# A minibinder against RNA 2',3'-cyclic phosphodiesterase

Target, from Geobacteraceae: MYRLFVAIDLPGSVRAQLADLGRELDGVRLVPPDQLHLTLRFIGNADDECFQRIKDSLATVTSPPFTLALAGVGCFPSPRRPRVIWAGITPNERLTLLQRAVEKAVAAAGIPPEERPFCPHITLARLKEAIPEGFPAFQSRHGGLSAEPFTVEEFLLYSSTLTAGSALHRREASYRLTG

Starting binder, 75 residues: RRYSFEEIKKFLPKGAYDFFFFVGEDAQNKFNKYYRETGSPEIAAKEIVEYLLEEYGETPDPLYAHLTRDLRREQ

Folding the sequences together gives this model.
């Protein structure tokens, strides 16, 4: 049994920048720098046969390489009661097309479609029960977050194993963008 | 008496353990608080399922949305 998601990795410089940003927050569960990612589709539980179908179907996805840029910070579900703090992504047509192609490939493997809209973001931290005192100031300070655009040349199929208060990610497959 | 993660697993529905475990120490503390108030680990488990759905169930984060969906399927 696997818990699967499809994602884009971040370059080391972007990971370092976001990790430094996250360290300004007290009382949160930070996402480790090596686990920072942009989710394209969270699939969930899959047995070995389903996993193989997903892996094979994702190999049919084609996209040229493209660039992405960070755009501000935000939270889910709302600033009044945040549970997740994230870095945003500048709207990007290539990213939208890639996500749609991934969605179609996952559906072709027999997975029900995602009902929630695609909302590009990079999760930085998950909040504990108490809201950090410094969160409003953090959001105000970083509303203008931006960075040099980075190139997306692949997407990945990950499996996730949950541990007490954390997750471990394993790369199951990678798919180059060539075309 | 304070229940550990492994002990609490026995009282949770199958779809709740990963969610409970991922929330971590906050969820464990909440379970034990419910147990102290009620004297029943079975009631505490029911309360913790409701807490997880109420606290995280409307979060559009992909992982929390997945965990919520799995828990609701077990209900």
């Amino acid at each position: 049994m696997y818990r699967l998601f499809v994602a884009i990795d971040l370059p080391g410089s972007v990971r370092a920048q976001l990790a430094d940003l996250g360290r300004e927050l007290d009382g949160v569960r930070l996402v480790p720098p090596d686990q920072l990612h942009l989710t394209l589709r969270f699939i969930g539980n899959a047995d070995d046969e389903c996993f193989q179908r997903i892996k094979d179907s994702l190999a049919t996805v084609t996209s040229p390489p493209f660039t992405l840029a960070l755009a501000g910070v935000g939270c889910f579900p709302s600033p009044r009661r945040p549970r997740v703090i994230w870095a945003g992504i500048t709207p990007n047509e290539r990213l939208t097309l890639l996500q749609r192609a991934v969605e179609k490939a996952v559906a072709a493997a027999g997975i029900p479609p995602e009902e929630r809209p695609f909302c590009p973001h990079i999760t930085l931290a998950r909040l504990k029960e108490a809201i950090p005192e410094g969160f409003p100031a953090f959001q105000s300070r970083h509303g203008g977050l931006s960075a040099e655009p980075f190139t997306v040349e692949e997407f990945l199929l990950y499996s996730s194993t949950l541990t007490a208060g954390s997750a471990l990610h394993r790369r199951e497959a990678s798919y180059r963008l060539t075309g | 008496r304070r229940y550990s993660f492994e002990e609490i697993k026995k009282f949770l529905p199958k779809g709740a353990y990963d969610f409970f475990f991922f929330v971590g120490e906050d969820a464990q503390n909440k379970f034990n608080k419910y147990y102290r108030e009620t004297g029943s680990p079975e009631i505490a488990a029911k309360e913790i399922v409701e807490y997880l759905l109420e606290e995280y169930g409307e979060t559009p984060d992909p992982l929390y949305a997945h965990l919520t969906r799995d828990l609701r399927r077990e209900q």

The target site spans several strands and their adjoining loops. Nonpolar residues such as Phe42, Phe76, Val84 and Leu162 lie among the positive charges of Arg3, Arg29, Arg81, Arg83 and Arg126. Every structure and binding outcome here is computed, and none has been checked by experiment.

Each mutant is made from, and compared with, the best design so far, called the working design. Swapped residues always belong to the binder.

## Helix 2 and neighbouring contacts

The first mutant has valine in place of Phe21, serine in place of Phe22 and tryptophan in place of Pro60. Phe21 rests on target Thr163 and Ala164, Phe22 on target Arg126, Leu162 and Ser166, and Pro60 on target Phe76 and Pro77. This mutant is predicted to lower affinity sharply. No reliable bound arrangement emerges. Removing two aromatic rings while enlarging a loop residue may spoil the fit, though the effects cannot be separated.

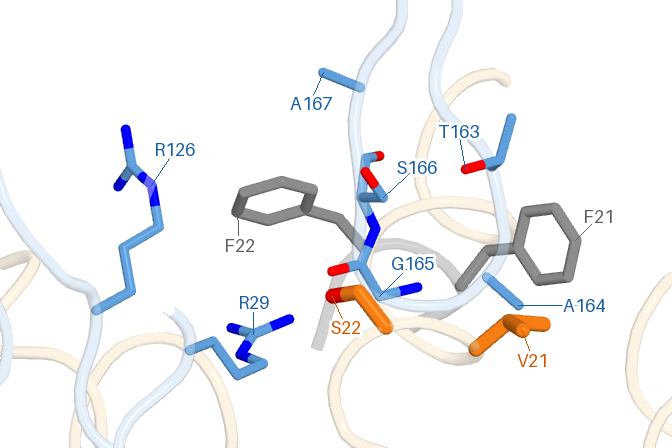
Serine in place of Phe22 and valine in place of Phe21, overlaid on the earlier pose near target Arg29, Arg126 and Thr163, with old side chains gray, new ones orange and target residues blue. Here and below, any dashes link polar atoms that lie close in one sampled model; the description keeps to bonds found in a majority of the models.

Next come threonine in place of Asp18, asparagine in place of Tyr51 and tyrosine in place of Leu63. Asp18 forms a salt bridge with target Arg3, Tyr51 grazes target Glu129, and Leu63 sits against target Phe42 and Leu162. Here the swaps greatly reduce predicted binding. The binder's placement becomes uncertain, perhaps partly because tyrosine is too bulky for position 63.

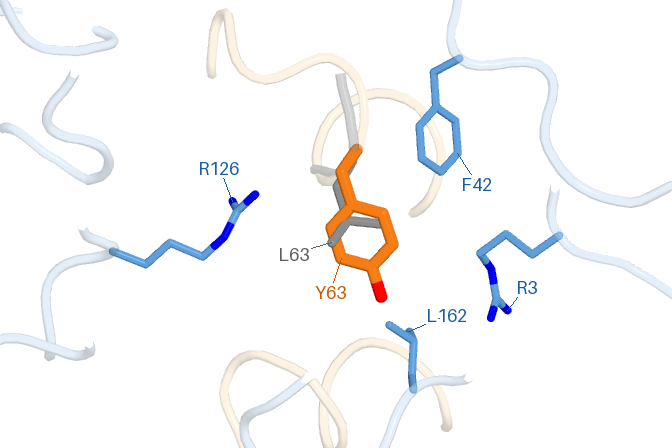
Tyrosine in place of Leu63, overlaid on the earlier pose near target Arg3, Phe42 and Leu162.

Another mutant carries only tyrosine in place of Phe22, whose ring lies against target Arg126, Leu162 and Ser166 while its backbone hydrogen-bonds to target Arg29. The swap is expected to leave the binder holding the target less tightly. It yields no trustworthy pose. Tyrosine adds just a hydroxyl, so this spot may lack room or a partner for a polar tip.

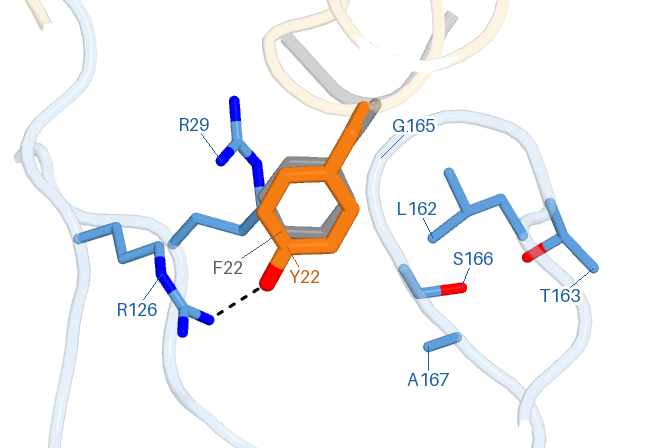
Tyrosine in place of Phe22, with target Arg29, Arg126, Leu162 and Ser166.

The next swaps are glutamate in place of Asp18, phenylalanine in place of Tyr56 and lysine in place of Leu67. Asp18 pairs with target Arg3, Tyr56 leans on target Arg83, and Leu67 brushes target Leu162. Think of this set as a major downgrade to predicted binding. No convincing complex forms in the model. Lysine may be unwelcome beside a nonpolar patch on a positive surface, but either conservative swap could also contribute.

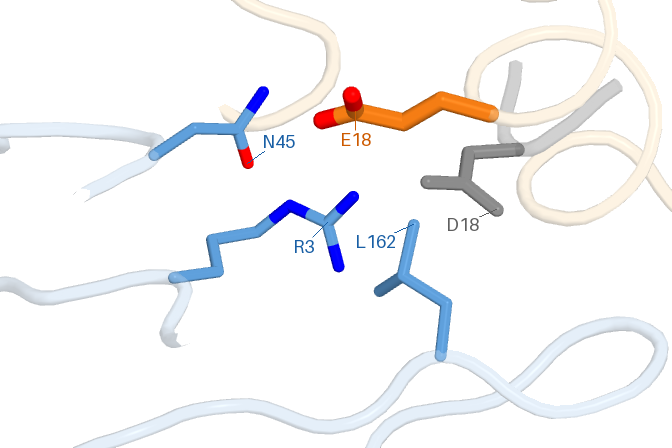
Glutamate in place of Asp18, overlaid on the earlier pose near target Arg3, Asn45 and Leu162.

In helix 3, a mutant has asparagine in place of Asp26, which hydrogen-bonds to the backbone of target Glu129. Due to this swap, the modelled interaction is badly undermined. The binder has no well-defined position on the target. Asparagine is nearly the same size, so the charged carboxylate probably matters, as a stronger acceptor for a backbone NH and a complement to nearby target Lys128.

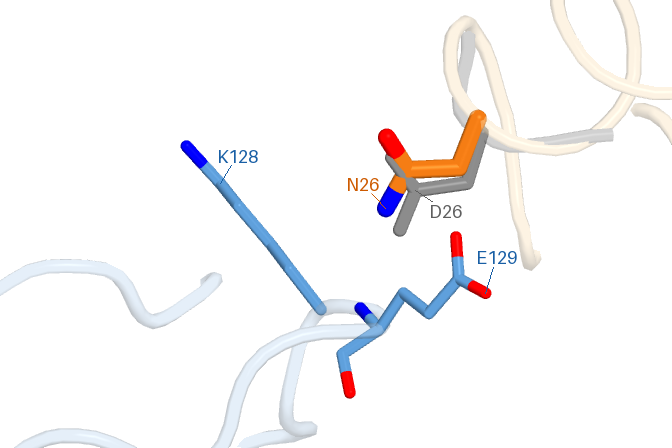
Asparagine in place of Asp26, overlaid on the earlier pose beside target Lys128 and Glu129.

Back in helix 2 comes leucine in place of Phe21, which covers target Thr163 and Ala164 and shares a backbone hydrogen bond with target Gly165. Under this swap, predicted binding is far better, and the mutant becomes the working design. Leu21 keeps those contacts and also reaches target Leu162. Its smaller, flexible side chain probably nestles against this strand and turn better than a flat ring. Elsewhere, binder Glu55 gains a backbone hydrogen bond with target Arg83, while binder Thr59 eases away from target Phe76.

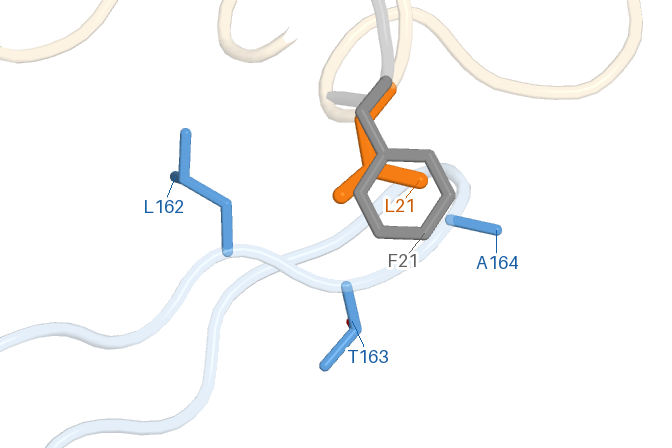
Leucine in place of Phe21, with target Leu162, Thr163 and Ala164.

## Helices 4 and 5 along the target's arginines

With Leu21 carried forward, a mutant takes threonine in place of Tyr51, tyrosine in place of Glu55 and isoleucine in place of Leu67. Glu55 forms salt bridges with target Arg81 and Arg83, while Tyr51 and Leu67 only skim target Glu129 and Leu162, respectively. This mutant is predicted to be strongly affinity-lowering. Its pose is unresolved. Losing the acid that faces the arginines is a plausible cause, though that swap is not isolated.

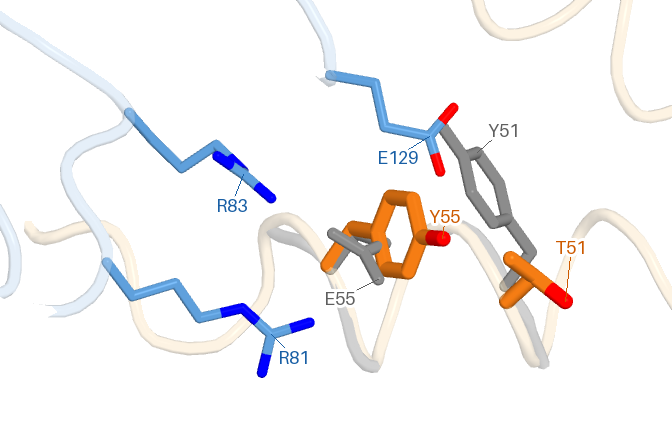
Tyrosine in place of Glu55 and threonine in place of Tyr51, overlaid on the earlier pose near target Arg81, Arg83 and Glu129.

In the loop after helix 4 comes aspartate in place of Glu58, which has only glancing contact with target Pro77. Here the swap keeps predicted binding about steady, and the working design retains Glu58. Asp58 settles against Pro77 and forms a salt bridge with target Arg81. The added contacts bring no clear gain, possibly because an exposed ion pair is worth little in water.

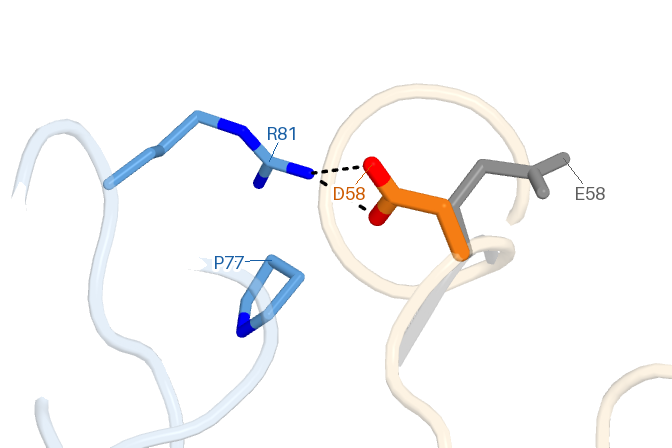
Aspartate in place of Glu58, with target Pro77 and Arg81.

On helix 5, the next mutant has tyrosine in place of Arg69, which pairs with target Glu114 but also lies near the like charge of target Arg116. The swap is expected to leave the binder holding the target much less tightly. Tyr69 finds no lasting partner, and binder Glu55 trades its backbone hydrogen bond with target Arg83 for packing. The lost salt bridge may contribute, but the contacts do not fully explain so large a drop.

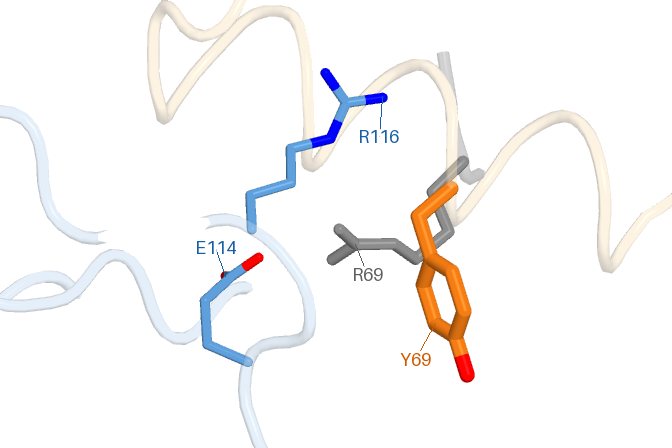
Tyrosine in place of Arg69, with target Glu114 and Arg116.

A further mutant combines glutamate in place of Tyr51, tyrosine in place of Glu55 and serine in place of Asp61. Tyr51 grazes target Glu129, and Glu55 pairs with target Arg81 and Arg83. Asp61 touches target Val84, hydrogen-bonds to Thr123 and forms a salt bridge with Arg126. Think of these swaps as a steep downgrade to computed binding. No dependable pose remains, probably because acids are removed from two arginine sites at once.

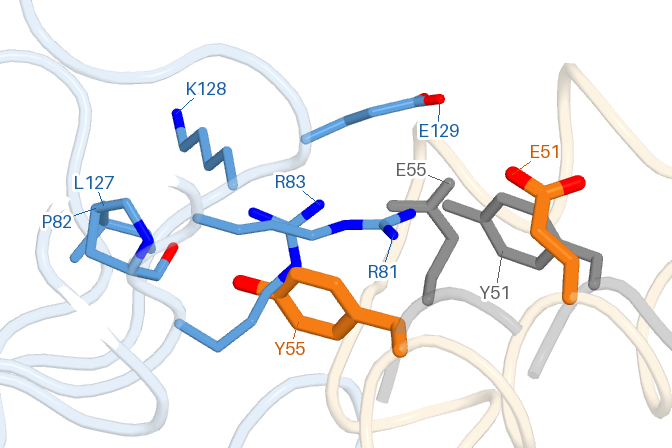
Tyrosine in place of Glu55 and glutamate in place of Tyr51, overlaid on the earlier pose near target Arg81, Arg83 and Glu129.

## The loop into helix 5 and the binder's periphery

Next are glutamine in place of Glu55, valine in place of Pro60 and glutamate in place of Asp61. Glu55 engages target Arg81 and Arg83, Pro60 lies on target Phe76 and Pro77, and Asp61 binds target Thr123 and Arg126. Due to these swaps, the predicted interaction is severely weakened. The model cannot place the binder with confidence. Neutralizing position 55 or losing proline's hold on the loop's shape could be responsible.

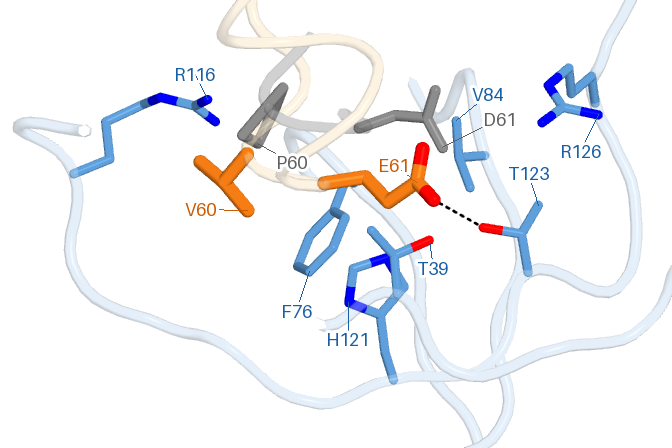
Glutamate in place of Asp61 and valine in place of Pro60, with target Phe76, Val84, Thr123 and Arg126.

Another mutant has glutamate in place of Lys30, glutamate in place of Asp61 and phenylalanine in place of His66. Lys30 pairs with target Glu129 and Asp61 with target Arg126, while His66 hydrogen-bonds to target Arg3 and rests on Phe42 and Gly44. Under these swaps, computed binding is far worse. The bound geometry is again unclear. Position 30 would now repel Glu129, and phenylalanine cannot make histidine's side-chain hydrogen bonds, so either may be at fault.

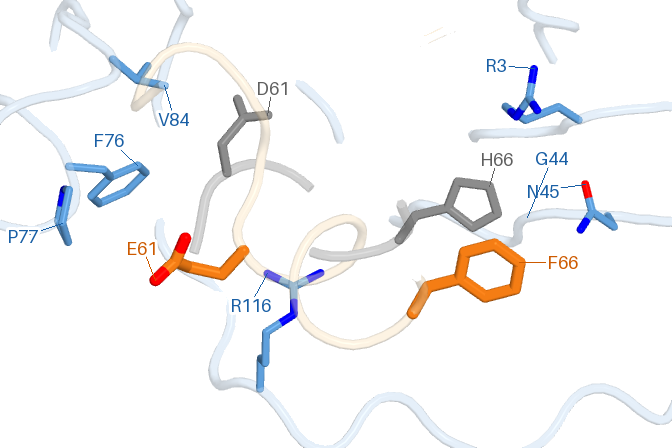
Glutamate in place of Asp61 and phenylalanine in place of His66, overlaid on the earlier pose near target Arg3, Gly44, Phe76 and Val84.

Then come valine in place of Thr59, glutamate in place of Asp61 and glutamate in place of Leu63. Thr59 lightly touches target Phe76, Pro77, Arg83 and Val84. Asp61 contacts target Val84, Thr123 and Arg126, and Leu63 lies on target Phe42 and Leu162. This mutant is predicted to enhance affinity, and it becomes the working design.

Val59 packs against target Arg83. Glu61 keeps the aspartate's partners and extends to target Phe76. Glu63 stays on target Phe42 and forms a salt bridge with target Arg3, which binder Asp18 releases. Glutamate probably suits both places because its methylenes can cover an aromatic ring while its tip reaches an arginine. The gain belongs to the swaps as a group, but it suggests that Glu61 alone does not explain the two preceding losses.

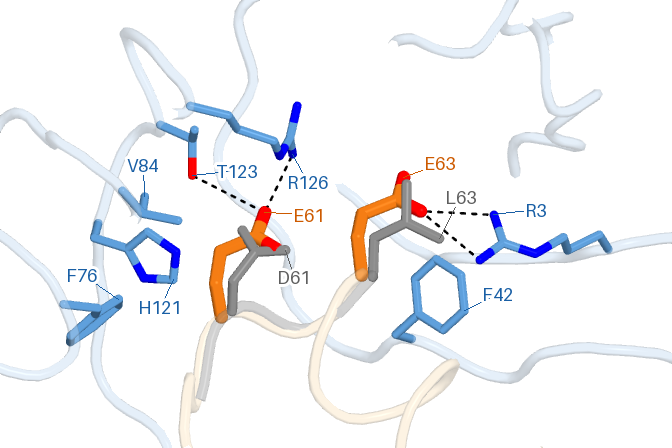
Glutamate in place of Asp61 and of Leu63, with target Arg3, Phe42, Phe76, Thr123 and Arg126.

On that background, a mutant has arginine in place of Lys33, lysine in place of Arg73 and leucine in place of Gln75. None of the original residues has a persistent target contact. Here the swaps leave predicted binding essentially level, and they are not kept. The new side chains also stay clear of the target, which likely explains the indifference.

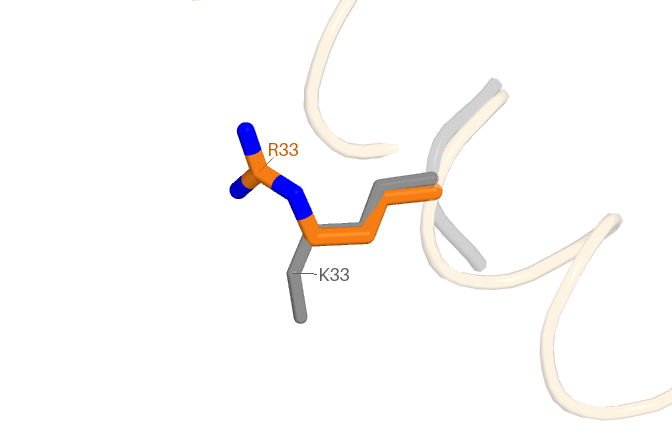
Arginine in place of Lys33, with no target residue near enough to draw.

Another set is leucine in place of Tyr56, methionine in place of Pro60 and lysine in place of Arg69. Tyr56 lies against target Arg83, and Pro60 against target Phe76 and Pro77, while Arg69 no longer has a steady partner in this working design. These swaps are expected to leave the binder gripping the target far less tightly. No credible pose is found. Losing the aromatic face on Arg83 or the rigid proline could account for this.

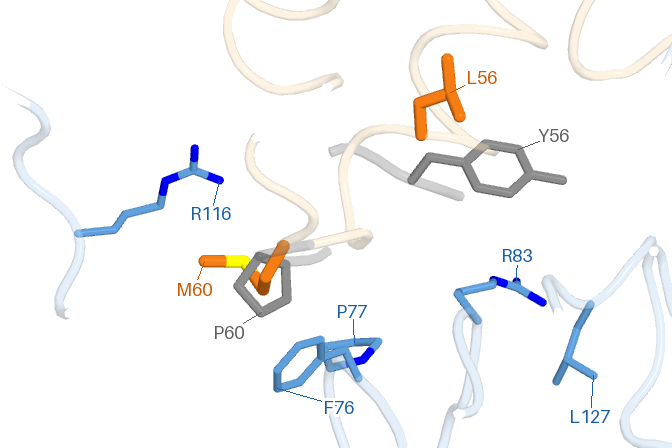
Methionine in place of Pro60 and leucine in place of Tyr56, with target Phe76, Pro77 and Arg83.

## The interface as a whole

The best design carries Leu21, Val59, Glu61 and Glu63. It has a confidently modelled interface and is predicted to bind far better than the starting binder.

Final sequence: RRYSFEEIKKFLPKGAYDFFLFVGEDAQNKFNKYYRETGSPEIAAKEIVEYLLEEYGEVPEPEYAHLTRDLRREQ

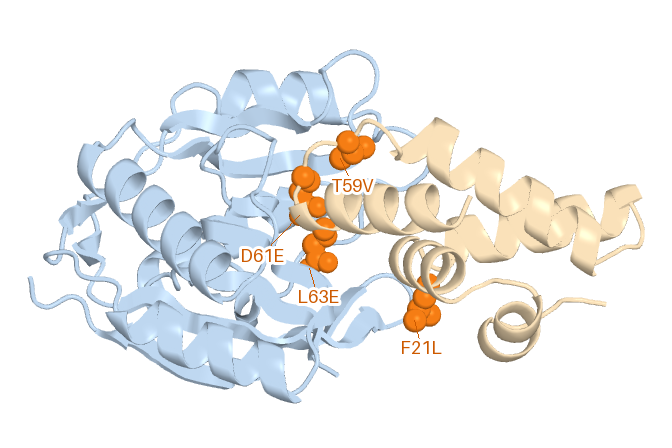
The whole final complex, with the target pale blue, the binder pale orange and side chains that differ from the start as orange spheres.

The predictions favor acids facing the target's arginines: binder Glu55 at Arg81 and Arg83, Glu61 at Arg126, and Glu63 at Arg3. Near target Glu129, they favor binder Asp26 for the backbone and Lys30 for the side chain.

Packing is best served by binder Leu21 and Phe22 around target Leu162, Tyr56 and Val59 on target Arg83, Pro60 on target Phe76, and Pro62 and His66 on target Phe42. Evidence is most direct for positions 21, 22 and 26, which are each swapped alone. The other preferences rest on grouped swaps or modelled contacts.

The predictions argue against a hydroxyl on the ring at binder position 22, an amide at 26 and tyrosine at 69. More tentatively, they disfavor removing the charge at 55, reversing it at 30 or replacing Pro60.